Client: What are we starting from, and how does the binder sit?

Consultant: The target is a COQ10 START domain-containing coenzyme Q-binding protein from Mucorales, and the design is a three-helix minibinder. Structures and outcomes here are all computed, with nothing measured in a lab.

Client: Here is the target: MLHLRRPVNHTSGQTRCFFSLGNALRNASIKKYNEQKVLNFTPQQVYNVVANVDEYHRFLPFCTHSKVYSSKPMNQYKVMQAELGIGFNLFKEKYISTVTCQPTEMVKAVSMDATLFKELVTIWRFKPKAQGQQCEVDFHISFEFASPLHAQASNVFFDQVSKMMMKAFIDQCHHVYH

And here is the starting binder: DELREIVSGWSMEEKRSFLAKMLILFPAEGLFQYVVDVAEGSEEERREFEEEQISAIEYLEDALFHN

Structure prediction before any mutation:
């Protein structure tokens, strides 16, 4: 067997992501994307991965730096300040994210660095399923481009990426089944 | 190439800002995919997804800076 890849899952994940962003980008002010999945981990287990911002640089592509430099408990939640670095080749940038955590229930990240975004918000919600043996994860991302030029370009970019992914999937099918 | 046409008149600062924005969006969605792939034991699918993201960013960098 030539490959161990599962093109259907691969394409579905990419298509689902880019389709949602594409819809958000057609609205020039605020872009939104949502995704939901039930996982065979407890809410505590999933929350622990998402809340551990210090480790992001170890496993996220393009994340070159991740450091929580402030953490303050608030009644039933905590608020962290994190510095995140992104890069590709010689290009590097950093931004600050304010992360609000409700243990086992929610992780919310807000970045208001005007050099990159007017505002970027991600929200993770974790709901127990199967008597707590599974976790329903609700993932939300929303952002607002500071420039209409960037909003237009992003639409075209995501369309092109979707075509690239579809072509790669079709080529793999031809390779495997021919 | 439609993307190249749209960005051809941009300043260097606009091009770098756009690249930075895209590099943030992919890791944000990448965390979701990482969590899903770990839960399903799909390490190969995670690697393949990362390779596709890298390919998309390589295309973007080329369109922005190699005219």
């Amino acid at each position: 067997m030539l490959h161990l890849r599962r093109p259907v899952n691969h394409t579905s994940g990419q298509t689902r992501c880019f389709f949602s962003l594409g819809n958000a980008l057609r609205n020039a002010s605020i872009k939104k994307y949502n995704e939901q999945k039930v996982l065979n981990f407890t809410p505590q287990q999933v929350y622990n991965v998402v809340a551990n911002v210090d480790e992001y640089h170890r496993f996220l592509p393009f994340c070159t730096h991740s450091k929580v430099y402030s953490s303050k408990p608030m009644n039933q939640y905590k608020v962290m300040q994190a510095e995140l670095g992104i890069g590709f080749n010689l290009f590097k940038e950093k931004y600050i994210s304010t992360v609000t955590c409700q243990p086992t229930e929610m992780v919310k990240a807000v970045s208001m660095d005007a050099t990159l975004f007017k505002e970027l918000v991600t929200i993770w919600r974790f709901k127990p399923k199967a008597q707590g043996q599974q976790c329903e994860v609700d993932f939300h991302i929303s952002f607002e481009f500071a420039s209409p030029l960037h909003a237009q370009a992003s639409n075209v970019f995501f369309d092109q990426v979707s075509k690239m992914m579809m072509k790669a999937f079709i080529d793999q099918c031809h390779h495997v089944y021919h | 190439d439609e993307l190249r046409e749209i960005v051809s008149g941009w300043s260097m600062e606009e091009k770098r800002s756009f690249l930075a924005k895209m590099l943030i969006l992919f890791p944000a969605e990448g965390l979701f995919q990482y969590v899903v792939d770990v839960a399903e034991g799909s390490e190969e699918e995670r690697r393949e997804f990362e390779e596709e993201q890298i390919s998309a960013i390589e295309y973007l960098e080329d369109a922005l800076f190699h005219n």

Consultant: The binder's second helix lies along a largely hydrophobic site that includes target F62, I86, F117, W124 and F145. Its first helix rests on target A153 and V156, and its third on target F62, F88 and F157.

Client: Does the binder mutation I6L give better affinity than the starting design has?

Consultant: Yes, predicted affinity is better. In the first helix, I6 touches target A153 and V156. Leucine keeps both and adds target Q152, perhaps because it branches farther from the backbone and fits this helical surface better. I6L is carried forward.

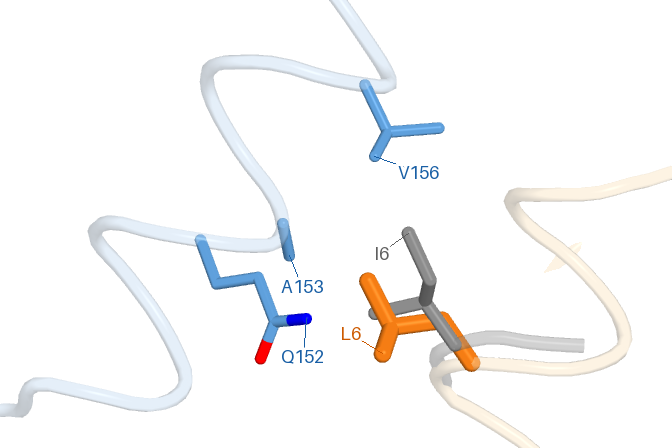
I6L beside target Q152, A153 and V156, with the old side chain gray, the new one orange and target residues blue. Only one of the repeated predictions is pictured each time, with dashes for its possible hydrogen bonds; the text follows the consensus of the predictions, so the two can differ.

Client: Is the L60I variant worse at binding than the best design so far?

Consultant: Yes, it is predicted to be far worse. Both side chains meet target F157 from the third helix, while nearby binder A56 shifts from target V161 to F157. Branching next to the backbone may disturb how the helix sits, though the contacts hardly explain so large a drop. L60 stays.

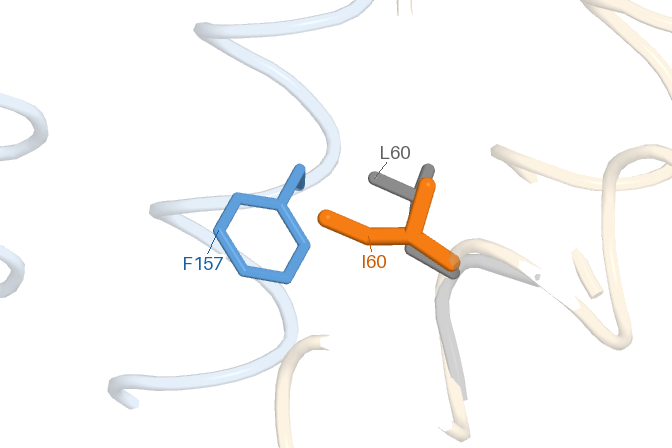
L60I beside target F157.

Client: Is it correct that E58Q outperforms the best design so far?

Consultant: No, predicted performance is on par. Glutamate and glutamine both lie against target F88 from the third helix, so the charge seems to matter little. E58 stays.

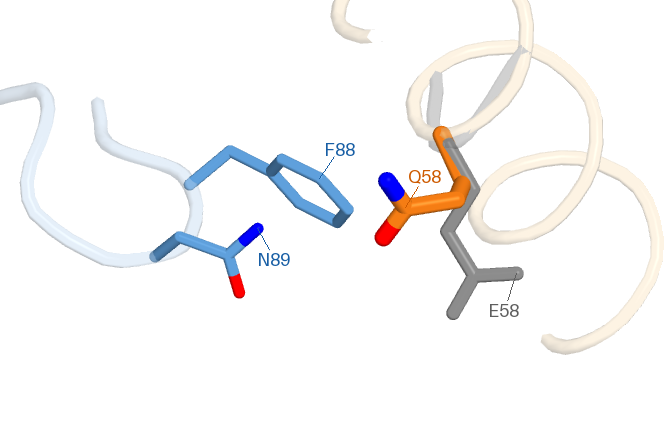
E58Q near target F88 and N89.

Client: Does Q53N improve affinity?

Consultant: No, expected affinity is about equal. The shorter amide still reaches target F62. Elsewhere in the third helix, binder E50 loses target P61 and binder E52 loses its salt bridge to target R5, at no apparent cost. Q53 stays.

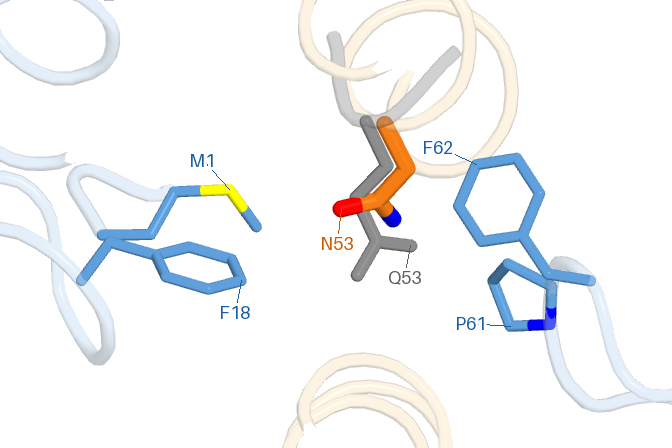
Q53N with target M1, F18, P61 and F62.

Client: Is L3F worse at binding?

Consultant: No, it is predicted to be better. Binder L3, in the first helix, touches target V156 and F157, and the ring extends this to A153. Binder F18 also gains target F157, although binder L6 loses target Q152. Fuller coverage of this nonpolar patch may be what helps in this design. L3F is kept.

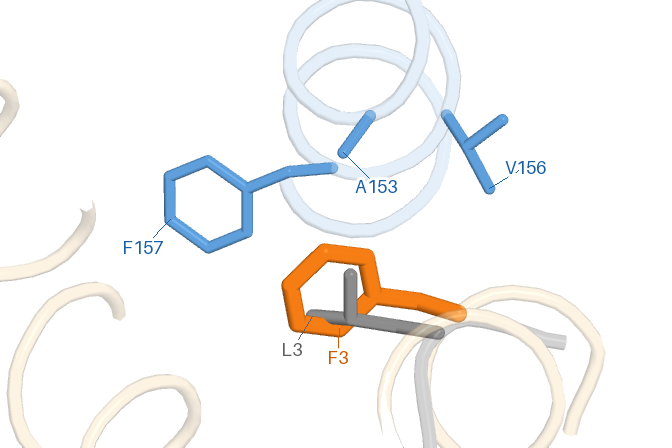
L3F beside target A153, V156 and F157.

Client: Would it be fair to say E61H outperforms the best design so far?

Consultant: No, the model puts them level. At the end of the third helix, histidine keeps the contact with target F88 but gives up glutamate's hydrogen bond to target N89. That bond appears dispensable. E61 stays.

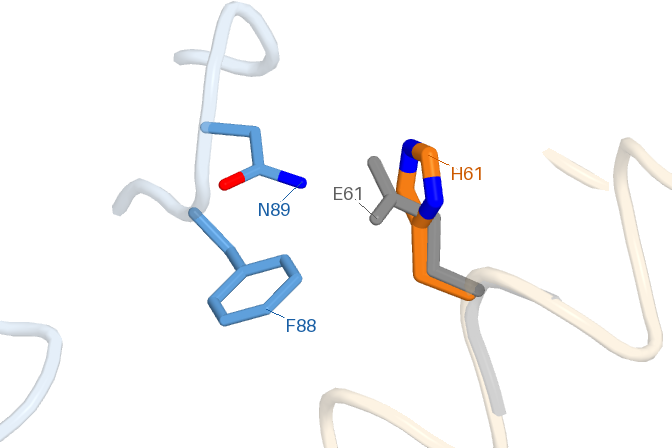
E61H near target F88 and N89.

Client: Does F18T/L25I/F26I/E40Y give better affinity?

Consultant: No, predicted affinity is far poorer. All four sit in the second helix. Binder F18 covers target H150, A153, S154 and F157, whereas threonine holds no steady contact. I25 keeps target F143 but loses F117 and F145, and I26 trades target F62 and F157 for target F18. Y40 finds no stable partner, though E40 only grazes target K37. Lost hydrophobic packing is a likely cause, but no single mutation can be blamed. None is kept.

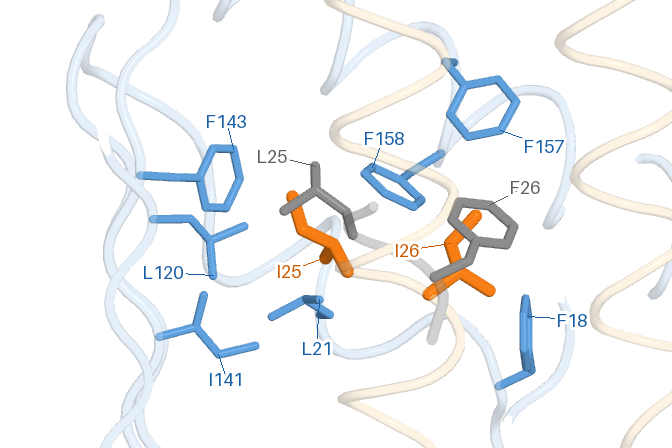
L25I and F26I among target F18, L21, L120, I141, F143, F157 and F158.

Client: Does A28G/I57V bind worse than the best design so far?

Consultant: Yes, far worse in the prediction. Binder residue 28 makes only glancing contact either way, and V57 meets target F62 and F88 just as I57 does. Elsewhere, binder L23 loses target F88 and binder L25 loses target F145. Glycine may loosen the second helix, or valine may fill its space less well; this trial cannot separate the two. Both are dropped.

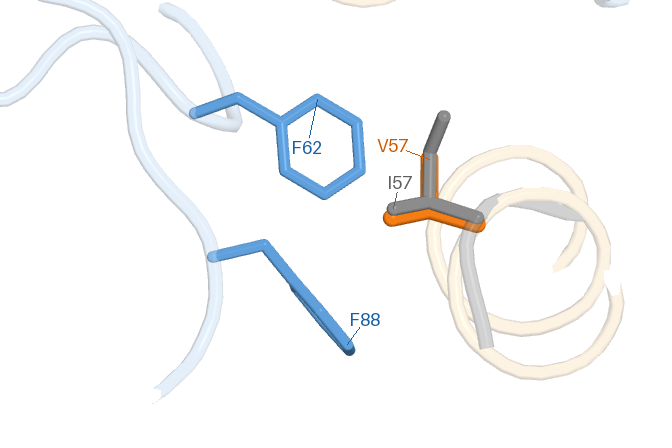
I57V beside target F62 and F88.

Client: Is it correct that A20K/K21A outperforms the best design so far?

Consultant: Correct, it is predicted to do better. The pair moves a lysine one place along the second helix. A20 touches only target F91, while K20 also lies against target E93 and L116, forms salt bridges with E93 and D113, and hydrogen-bonds to the K94 backbone. Alanine at binder position 21 gives up hydrogen bonds to target L116 and H150 and keeps only target F117. Lysine's long stem and positive tip suit a greasy patch with an acidic rim, but either mutation could be responsible. Both are carried forward.

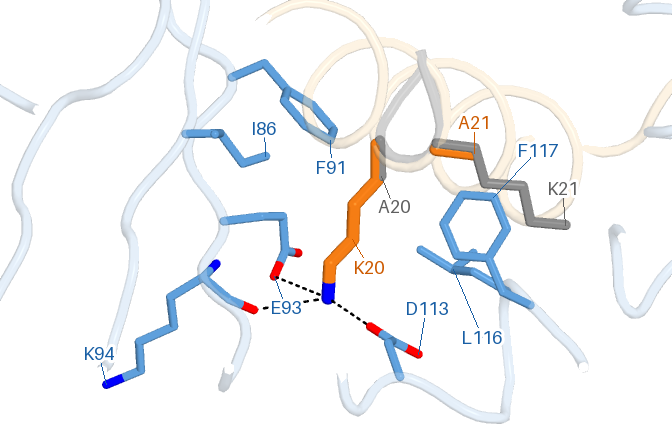
A20K and K21A with target I86, F91, E93, K94, D113, L116 and F117.

Client: Does L23A/F26E/E29T/E61Q give better affinity?

Consultant: No, computed affinity is poorer. In the second helix, A23 loses leucine's contacts with target F62 and G87. E26 loses target F157 and places a charge against target F62. T29 gives up a hydrogen bond to the backbone of target F18, while Q61, in the third helix, keeps its bond to target N89. Smaller or charged side chains probably suit this aromatic region badly, though the four effects are entangled. All are discarded.

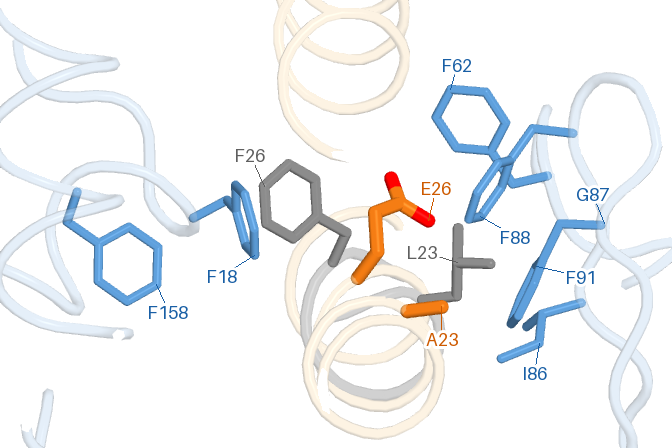
L23A and F26E among target F18, F62, I86, G87, F88, F91 and F158.

Client: Is F18Y/L23Q/E52K/E58D worse at binding?

Consultant: Yes, it is predicted to be far worse, and the model cannot place it reliably, so there are no new contacts to read. Y18 adds a hydroxyl where phenylalanine meets target A153 and F157, and Q23 brings an amide to target F62, I86 and F91. K52 reverses a charge that pairs with target R5, and D58 shortens a side chain on target F88. Burying polar groups may be costly, but that is a guess. None is kept.

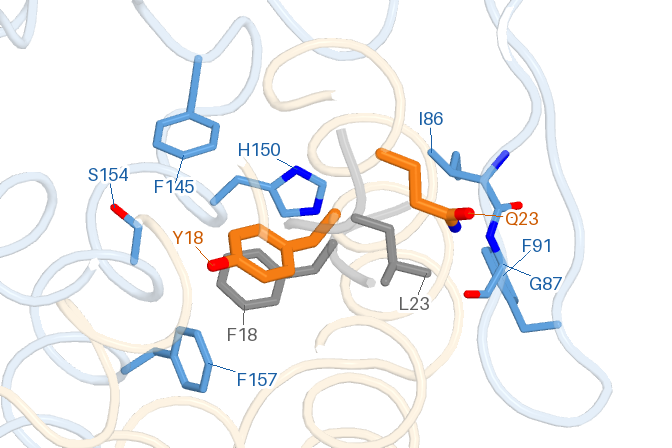
L23Q and F18Y, laid onto the earlier design's pose, with target I86, G87, F91, F145, H150, S154 and F157.

Client: Is it correct that F3L/P27I/A28H/E45R outperforms the best design so far?

Consultant: Correct, the prediction favors it. In the middle of the second helix, P27 and A28 only brush the target. I27 settles against target L60, F62, C63 and I86, and H28 against target T122 and I141. Removing proline may also steady the helix. Binder residue 45 has no lasting contact before or after, and F3L gives up target A153, undoing an earlier predicted gain. Filling space at 27 and 28 is the plausible explanation, though neither is tested alone. All four are carried forward.

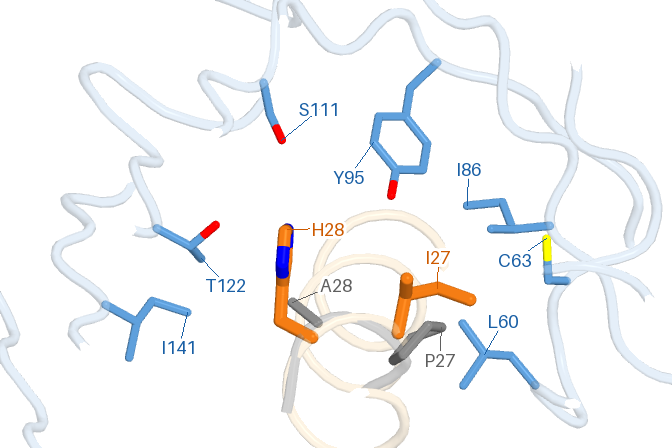
P27I and A28H among target L60, C63, I86, Y95, S111, T122 and I141.

Client: Does K20F improve affinity?

Consultant: No, predicted affinity is about equal. Phenylalanine loses the salt bridges to target E93 and D113 and the bond to the K94 backbone, but still lies against target F91, E93 and L116, and adds I86. Packing seems able to stand in for charge pairing here. K20 stays.

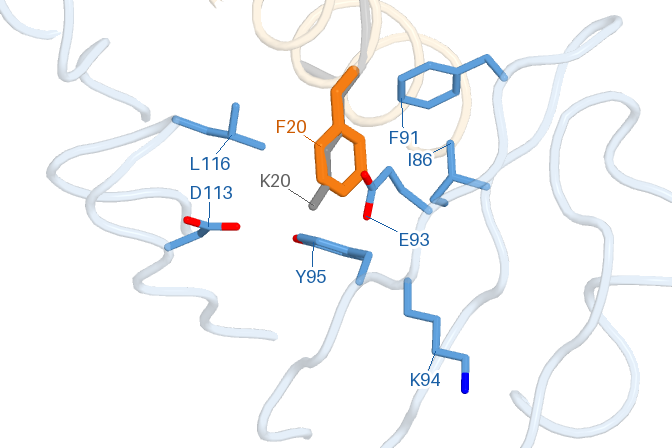
K20F with target I86, F91, E93, K94, Y95, D113 and L116.

Client: Is S55A worse at binding?

Consultant: No, it is predicted to be equivalent. Both small side chains only skim target M164 from the third helix, so the hydroxyl probably contributes little. S55 stays.

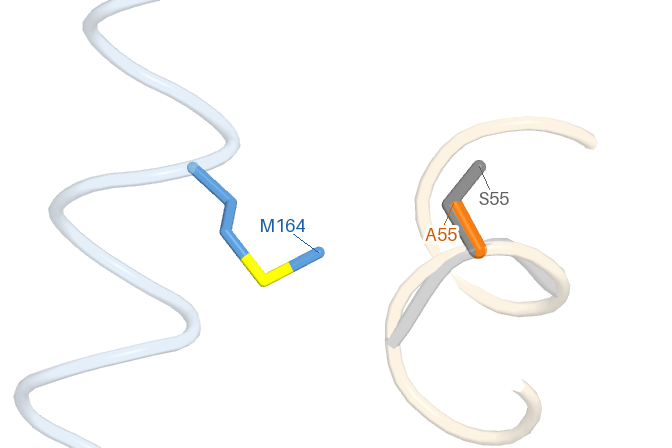
S55A near target M164.

Client: Is it correct that L25S outperforms the best design so far?

Consultant: No, it is expected to underperform. Binder L25 sits in a pocket of target F19, F117, L120, F143, F145 and F158, and serine reaches only F143. A small polar group probably leaves that oily pocket underfilled. As a lone mutation, this is direct evidence that the position matters to the prediction. L25 stays.

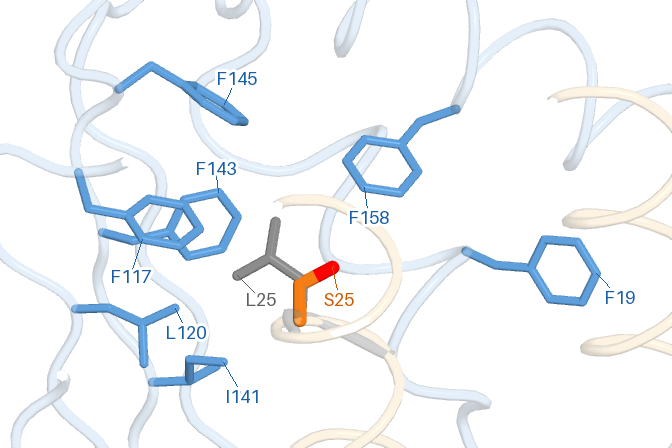
L25S among target F19, F117, L120, I141, F143, F145 and F158.

Client: Does S17R give better affinity?

Consultant: No, modelled affinity is about equal. Binder S17, early in the second helix, is at the fringe of target L116 and H150. Arginine rests on L116, and binder E14 gains hydrogen bonds to target S147 and H150, while binder L23 loses target I86. Extra contacts at this edge apparently bring no net benefit. S17 stays.

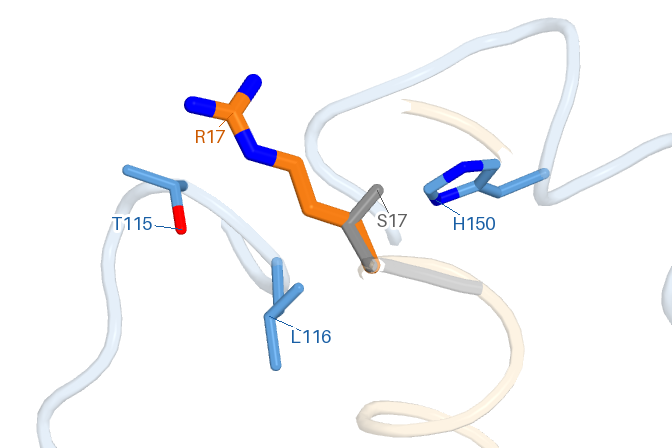
S17R near target T115, L116 and H150.

Client: Which design is best overall?

Consultant: The one carrying I6L/A20K/K21A/P27I/A28H/E45R, with position 3 back at leucine. It is predicted to bind far better than the start, with a confidently modelled interface.

Its sequence is: DELRELVSGWSMEEKRSFLKAMLILFIHEGLFQYVVDVAEGSEERRREFEEEQISAIEYLEDALFHN

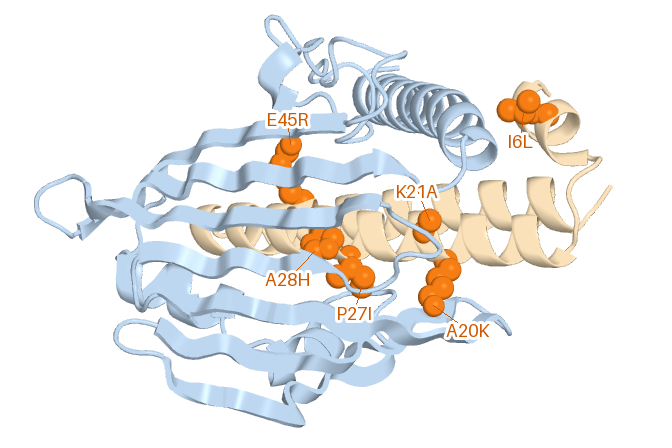
The final complex, with the target pale blue, the binder pale orange and side chains that differ from the start as orange spheres.

Client: So what does this target want from a binder?

Consultant: The predictions favor a second helix that fills the hydrophobic site. Binder position 25 wants a side chain like leucine among target F117, F143 and F145. Grouped mutations suggest keeping binder F18, L23 and F26, and having isoleucine at 27 and histidine at 28. Binder position 20 takes lysine or phenylalanine equally well beside target F91 and E93.

On the flanking helices, the predictions prefer leucine to isoleucine at binder 6, against target V156, and at binder 60, against target F157. Phenylalanine at binder 3 helps when tried alone, though the best design has leucine. Binder positions 17, 53, 55, 58 and 61 each tolerate the single substitution tried. What the predictions disfavor is shrinking the buried hydrophobic side chains or making them polar and, less certainly, putting glycine in the middle of the second helix.